# Minibinder design against a cytidine deaminase

The target is a cytidine deaminase from Alphaproteobacteria.

Target sequence: MNTPPKSPEEMLITAAQAAKEHSYSPYSNFPVGAAVLLEDGQVFTGTNIENASYGLTCCAERVALFSARTASAAKVAGLAISIGRAGVDLPKESLVPCGACRQVMSEFLAPETPVYVEGNRTFTMGELLPHSFKLTR

Starting binder sequence: GDDDDDDDDDDDRARLLARLDYFEQMGRENIRLIRLYLANGNDENARIFARDTKGQFARFRLLLMADYQDPPIRRRIRRSYLNSVRQVERAMRR

Predicted starting complex, target first:
Amino acid sequence: MNTPPKSPEEMLITAAQAAKEHSYSPYSNFPVGAAVLLEDGQVFTGTNIENASYGLTCCAERVALFSARTASAAKVAGLAISIGRAGVDLPKESLVPCGACRQVMSEFLAPETPVYVEGNRTFTMGELLPHSFKLTR
Amino acid sequence: GDDDDDDDDDDDRARLLARLDYFEQMGRENIRLIRLYLANGNDENARIFARDTKGQFARFRLLLMADYQDPPIRRRIRRSYLNSVRQVERAMRR
């Protein structure tokens, strides 16, 4: 009998880890998985899907968020990210979302919403992008 | 057909060049965002993102170095890394 996950953080990191196994990252060889928990209890996952034209690459966070938003208008309760591949030690400072994905995340996550990064500390959305662009009006 | 053992070297070279090009494209996109933050007076976000971007370049260098052991190739990876870091530093001086 497997021990079930006990916290949203543990559950979401586990889901992000599992999603990471399906990464398509032939250019970076750097798999990433993400998991989004909505306030209605639903969980959505994503993985990075790279393209030879970098502007067309979709990061794992974006895939997970777009899937969640397509399925539900519920607010985001949390987001988890699993970064990296076995056999390569990476500095903790490099275990963060990319800047483009932080802007996408800020569209859906309130500043206080937790962002769990495997192998790093928990951030809030506000820490990751203190001054997001906003529509005027 | 042809006995084309030399074509394997060309394919490996083409794959490396595609990966370096992907990395350099990433660099250009990240610098564009840094400049956007600076243009909007958001110096704090620009500094945070510049530091994180240099970290992402260092990560990419480590990943490529793990995949390639040939000294001329590793030298090219290092050169691409150093050029990318310099471009970030240049963007922040504005």

All structures and outcomes here are computed predictions, and none has been tested by experiment.

Variant 1. The starting binder is the first template, the design on which variants are built until one improves on it. Here its helix 1 takes two replacements, Arg19 to Met and Gln25 to Ser. Arg19 lies against target Tyr27 and hydrogen-bonds to its backbone, while Gln25 rests on target Tyr54 and bonds to the backbone there and at Ala52. The variant's predicted grip on the target is looser than before, so the template stays. Met19 touches target Tyr27 and Ser28, and Ser25 hardly reaches Tyr54. The lost backbone hydrogen bonds are a likely cause, though the two replacements cannot be judged separately.

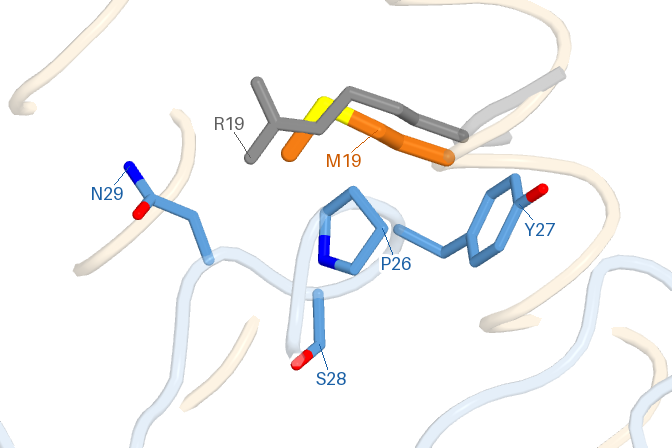
Binder Arg19 to Met beside target Pro26, Tyr27, Ser28 and Asn29, with the old side chain gray, the new one orange and the target residues blue. These views use one predicted model apiece and draw its polar contacts as dashes; the text counts only contacts that most of the models share.

Variant 2. Binder Leu36 goes to Phe in helix 1 and Glu44 to Asp in helix 2. Leu36 sits against target Phe133, and Glu44 hydrogen-bonds to target His131. The predicted affinity conferred by the pair roughly equals that of the template, and neither is kept. Phe36 still meets Phe133, but the shorter Asp44 only grazes His131, and binder Asn42 no longer rests against that histidine. The Glu44 bond may matter little, or the larger ring may offset its loss.

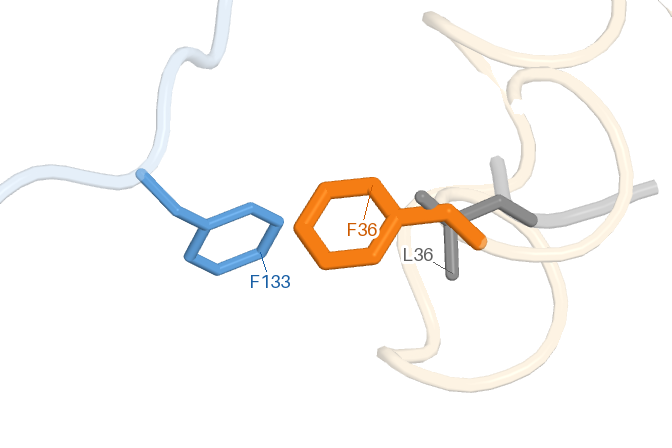
Binder Leu36 to Phe beside target Phe133.

Variant 3. Binder Arg19 goes to Phe and Ile48 to Val. Arg19 bonds to the backbone of target Tyr27, and Ile48, in helix 2, touches target Pro130. Modelled binding after these replacements is weaker, and both are dropped. Phe19 stays against Tyr27 without the hydrogen bond, and Val48 still reaches Pro130. Binder Asn40 loses contact with target Phe133, and binder Asn42 its bond to the target His131 backbone. Both hydrophobic replacements of Arg19 come with a setback, which suggests a need for a hydrogen-bond donor, although neither is tested alone.

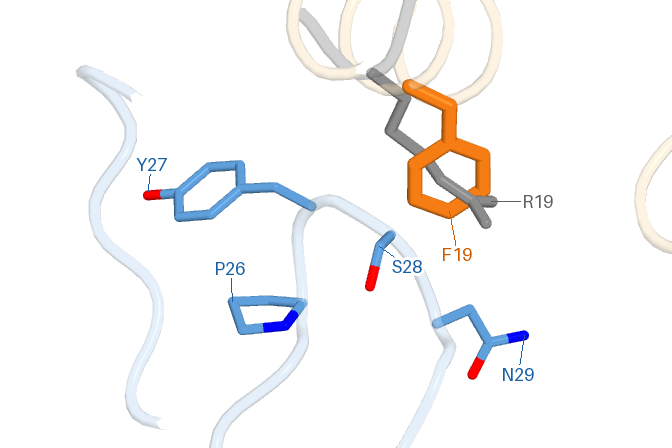
Binder Arg19 to Phe near target Pro26, Tyr27, Ser28 and Asn29.

Variant 4. Binder Ser84 goes to Leu in helix 3, where the serine has no lasting contact with the target. The variant's computed grip is tighter than before, and it becomes the template. Leu84 makes no lasting contact either, so the interface does not explain the gain. Leucine favors helices more than serine does and may steady the binder's fold.

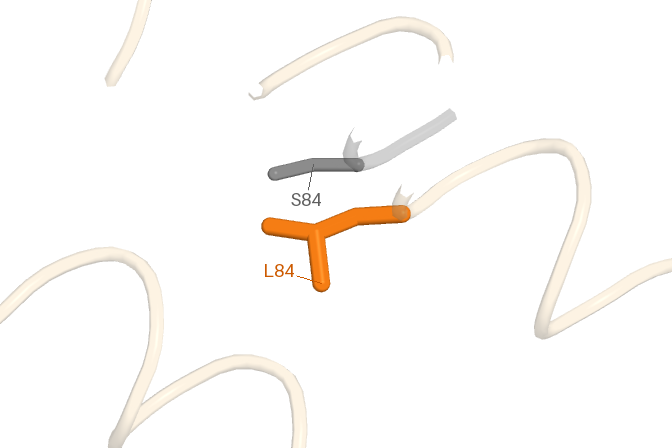
Binder Ser84 to Leu, with no target residue near enough to draw.

Variant 5. Binder Asn30 goes to Glu in helix 1 and Phe49 to Ile in helix 2. Asn30 only brushes target Tyr54 and Gly99, while Phe49 lies against target Gly99, Arg102 and Leu129. The expected affinity conferred by the pair exceeds that of the template, and both are carried forward. Glu30 touches Gly99 and hydrogen-bonds to the target backbone at Gly99 and Ala100, and Ile49 keeps the partners of the ring it replaces. A carboxylate suits exposed backbone NH groups, and the smaller isoleucine may fit more easily, so either could account for the gain.

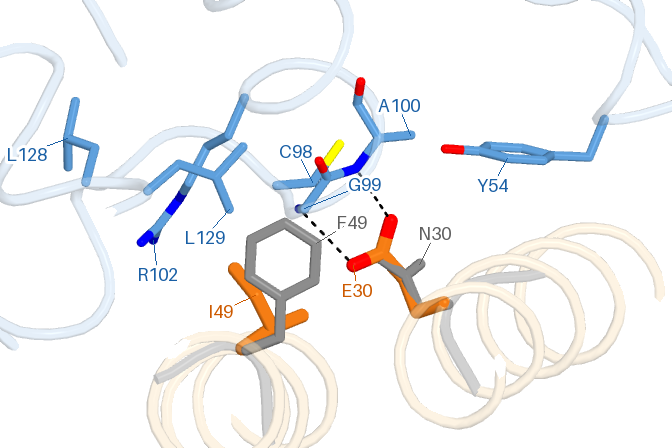
Binder Phe49 to Ile and Asn30 to Glu among target Tyr54, Gly99, Ala100, Arg102 and Leu129.

Variant 6. Binder Gly55 goes to Ala in helix 2 and Ser80 to Leu in helix 3. Gly55 scarcely meets target Ser94, and Ser80 has no regular partner on the target. Predicted binding after these replacements is stronger, making this the new template. The Ala55 methyl group rests against target Glu93 and Ser94, while Leu80 remains off the interface. Binder Gln56 gains a bond to the target Val96 backbone, and binder Gln25 loses touch with target Ser53. Alanine may fill a small gap, and both replacements may stabilize their helices.

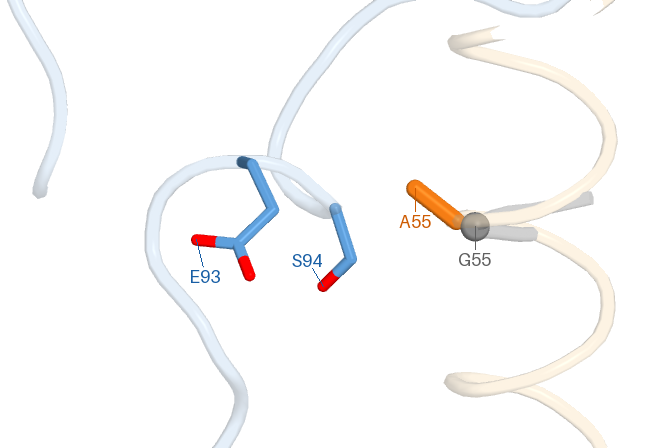
Binder Gly55 to Ala beside target Glu93 and Ser94.

Variant 7. Binder Met26, which lies against target Tyr54 from helix 1, goes to Phe. The variant's modelled grip is not appreciably tighter or looser than before, and the template keeps Met26. Phe26 touches both Tyr54 and target Cys98. Binder Glu30 also reaches Cys98, and binder Gln25 regains target Ser53, but these added contacts bring no evident benefit.

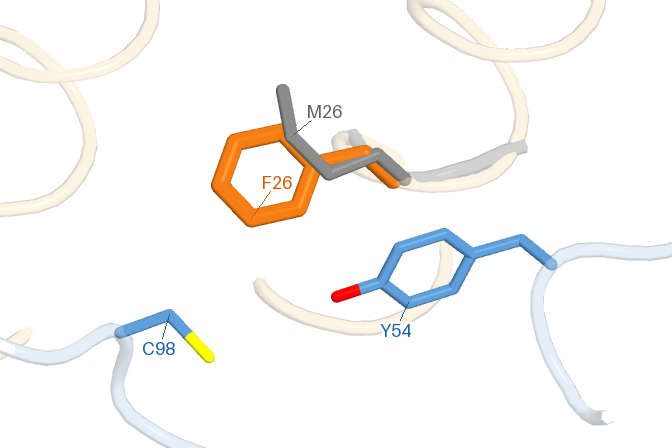
Binder Met26 to Phe beside target Tyr54 and Cys98.

Variant 8. Binder Tyr22 goes to Phe in helix 1 and Phe60 to Tyr in helix 2. Tyr22 sits among target Tyr27, Glu50, Tyr54 and Thr57, hydrogen-bonding to the threonine, and Phe60 touches target Ser28. The computed affinity conferred by the pair about matches that of the template, which is retained. Phe22 loses Thr57 but keeps its other neighbors, and Tyr60 stays on Ser28. Binder Leu63 picks up target Val88, while binder Gln56 loses its bond to target Val96. The ring at position 22 may matter more than its hydroxyl.

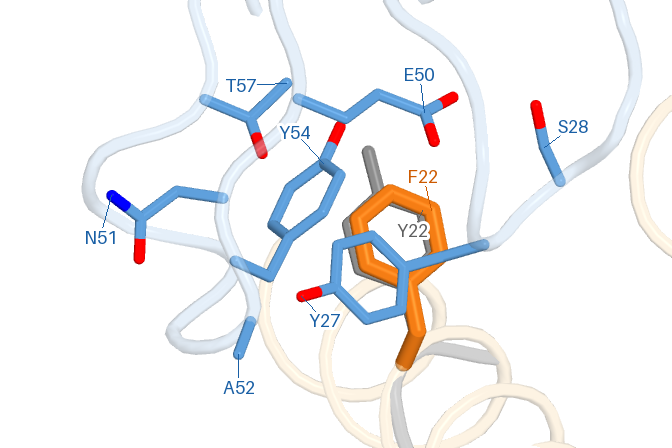
Binder Tyr22 to Phe among target Tyr27, Glu50, Tyr54 and Thr57.

Variant 9. Binder Leu63, in helix 2 against target Phe30, goes to Val. Binding after the replacement is predicted to be about the same, and Leu63 stays. Val63 touches target Asn29 as well as Phe30, and binder Arg19 is no longer close to the like charge of target Arg85. This spot appears to accept either aliphatic side chain.

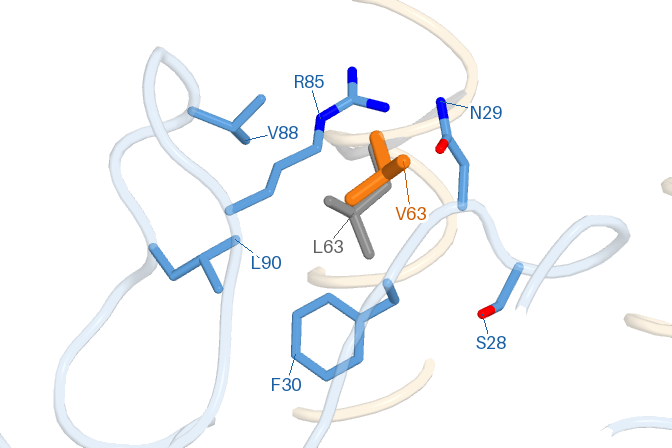
Binder Leu63 to Val near target Asn29, Phe30, Arg85, Val88 and Leu90.

Variant 10. Binder Leu16, a helix 1 residue without persistent target contact, goes to Phe. The variant's expected grip is much as before, so the template is unchanged. Phe16 also finds no partner on the target, which probably explains the lack of effect.

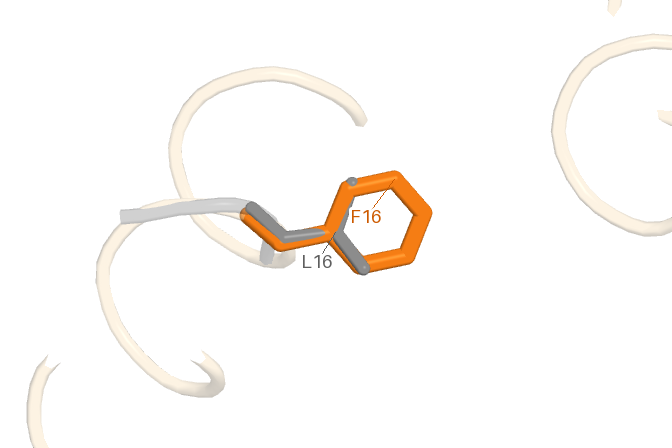
Binder Leu16 to Phe, with no target residue within drawing range.

Variant 11. Binder Asp52 goes to Glu and Ala55 to Lys, both in helix 2. Asp52 touches target Val96 and forms a salt bridge with target Arg102, and Ala55 rests against target Glu93 and Ser94. The predicted affinity conferred by the pair trails that of the template, and both are discarded. Glu52 keeps the salt bridge but leaves Val96, and Lys55 only skims Glu93. Binder Tyr22 and Ile49 lose their packing against target Thr57 and Arg102 respectively, and binder Glu30 its bond to target Gly99. Longer side chains seem to fit this stretch poorly despite complementary charges, though either replacement could be responsible.

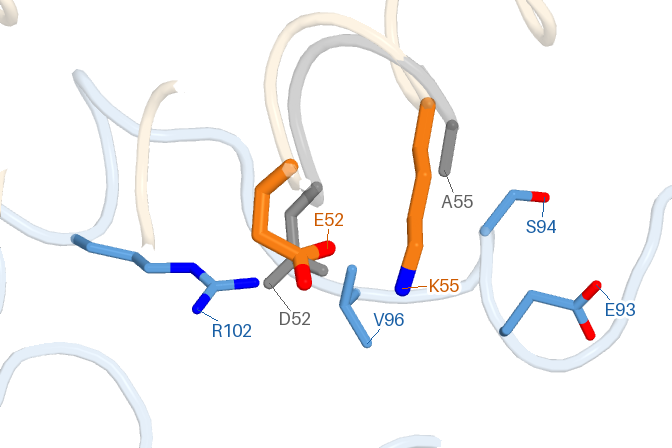
Binder Asp52 to Glu and Ala55 to Lys beside target Glu93, Ser94, Val96 and Arg102.

Variant 12. Binder Asp7, in the acidic start of helix 1 and without lasting target contact, goes to Ala. Computed binding after the replacement is essentially the same, and Asp7 stays. Ala7 does not engage the target either, so this charge seems dispensable. Binder Tyr22 loses its packing against target Thr57 at no apparent cost.

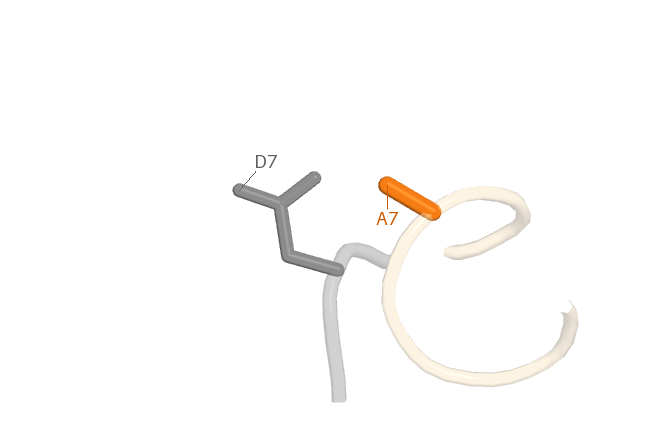
Binder Asp7 to Ala, with no target residue close enough to show.

Variant 13. Binder Glu30, which hydrogen-bonds to the target backbone at Gly99 and Ala100, goes to Asp. The variant's predicted grip is about as tight as before, and the template keeps Glu30. The shorter Asp30 loses those bonds and merely brushes target Tyr54, while binder Tyr22 again eases off target Thr57. The bonds therefore seem to add little here, which cautions against crediting them with the gain in variant 5.

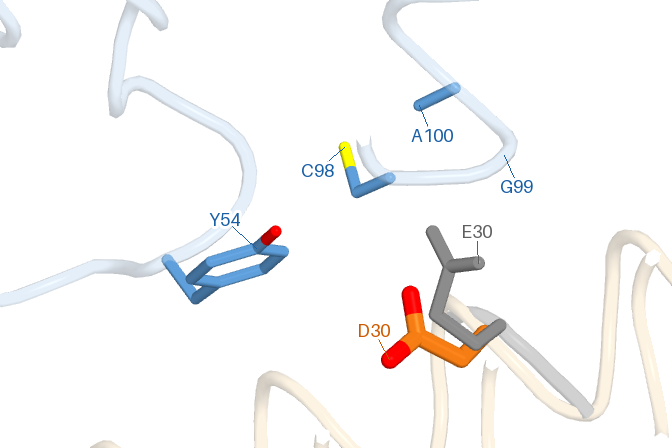
Binder Glu30 to Asp near target Tyr54, Cys98, Gly99 and Ala100.

Variant 14. Binder Ile49, seated against target Gly99, Arg102 and Leu129, goes to Trp. The modelled affinity conferred by Trp49 falls below that of the template, so Ile49 stays. The indole touches target Gly99, Ala100 and Leu129 but not Arg102. Binder Glu30 loses its backbone bonds, and binder Leu33 its contact with Gly99. Since variant 13 tolerates losing the Glu30 bonds, the likelier cause is a bulky ring upsetting the surrounding packing.

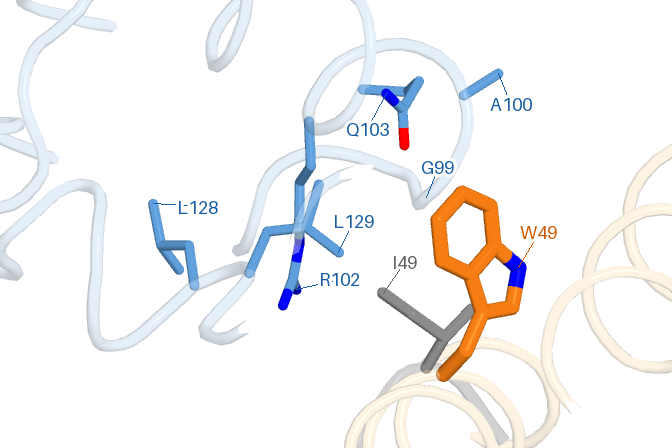
Binder Ile49 to Trp among target Gly99, Ala100, Arg102, Gln103 and Leu129.

Variant 15. Binder Met26, resting against target Tyr54, goes to Trp. Expected binding after the replacement is about the same, and it is not adopted. Trp26 likewise touches Tyr54. Target Leu90 trades binder Leu62 for Leu63, and binder Asn42 loses contact with target His131. As in variant 7, position 26 appears to have room for a ring without gaining from that alone.

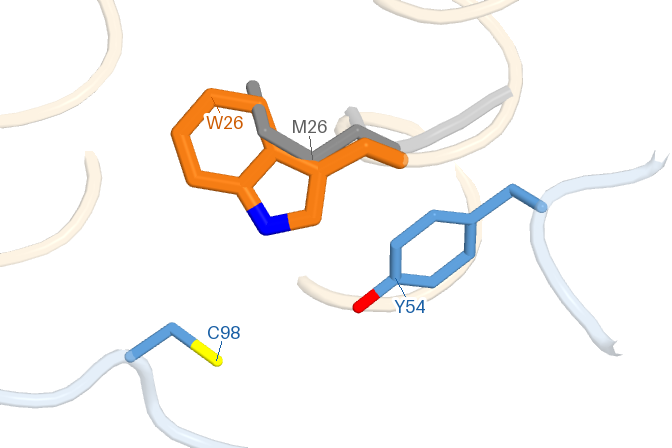
Binder Met26 to Trp beside target Tyr54 and Cys98.

Variant 16. Binder Met26 goes to Phe, Asn42 to Leu and Gln56 to Ile. Met26 touches target Tyr54, and Asn42, in the loop after helix 1, touches target His131. Gln56, in helix 2, lies against target Cys98 and bonds to the target backbone at Val96 and Pro97. The variant's predicted grip is tighter than before, and all three are kept. Phe26 spans Tyr54 and Cys98, Leu42 moves to target Phe133, and Ile56 gives up the hydrogen bonds and nestles against Val96 and Cys98. Binder Glu30 also reaches Cys98, and binder Leu63 gains target Val88 and Leu90. Better hydrophobic coverage is a plausible reason. Phe26 alone is neutral in variant 7, so the gain probably needs Leu42, Ile56 or both, perhaps together with the ring.

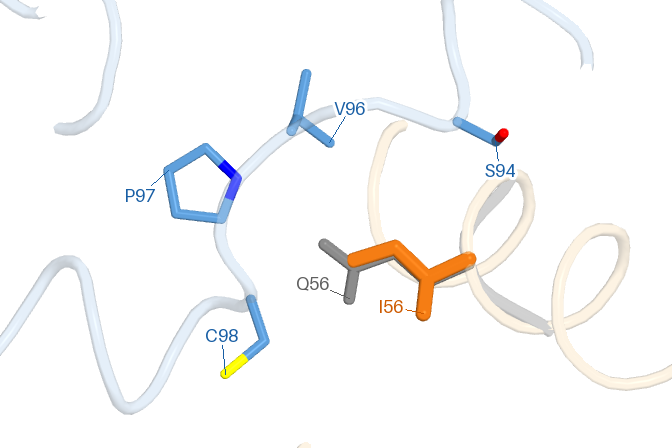
Binder Gln56 to Ile beside target Ser94, Val96, Pro97 and Cys98.

Variant 16 is the best design overall and is predicted to be far better than the start, with a confidently modelled interface. It carries Met26 to Phe, Asn30 to Glu, Asn42 to Leu, Phe49 to Ile, Gly55 to Ala, Gln56 to Ile, Ser80 to Leu and Ser84 to Leu.

Final binder sequence: GDDDDDDDDDDDRARLLARLDYFEQFGREEIRLIRLYLANGLDENARIIARDTKAIFARFRLLLMADYQDPPIRRRIRRLYLNLVRQVERAMRR

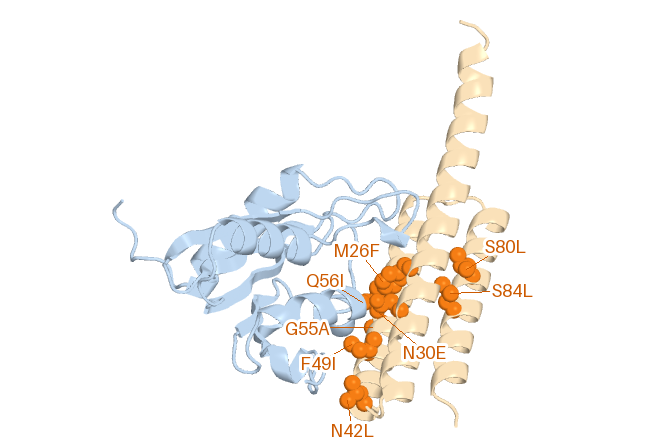
The whole final complex, with the target pale blue, the binder pale orange and the side chains that differ from the start as orange spheres.

The predictions favor a binder whose first two helices present closely fitting, mostly hydrophobic side chains to the target stretch from Glu93 to Arg102. On the binder, that means isoleucine at 49 and 56, a small alanine at 55, and Asp52 paired with target Arg102. Binder Tyr22 and Phe26 cover target Tyr54, Leu36 and Leu42 meet target Phe133, and Arg59 and Leu63 lie against target Phe30. Hydrogen-bonding side chains at binder positions 19 and 25 appear worth keeping for the target backbone at Tyr27, Ala52 and Tyr54. Binder Tyr37, Asn45, Arg59 and Asp67 also make polar contacts, but no variant tests them.

Away from the interface, the predictions favor leucine at binder position 84 and possibly at 80. They tolerate the alternatives tried at 22, 26, 36, 44, 60 and 63, and either acid at 30. They disfavor tryptophan at 49 and, on the evidence of paired replacements only, longer side chains at 52 and 55 and the loss of the hydrogen bonds that 19 and 25 make to the target backbone.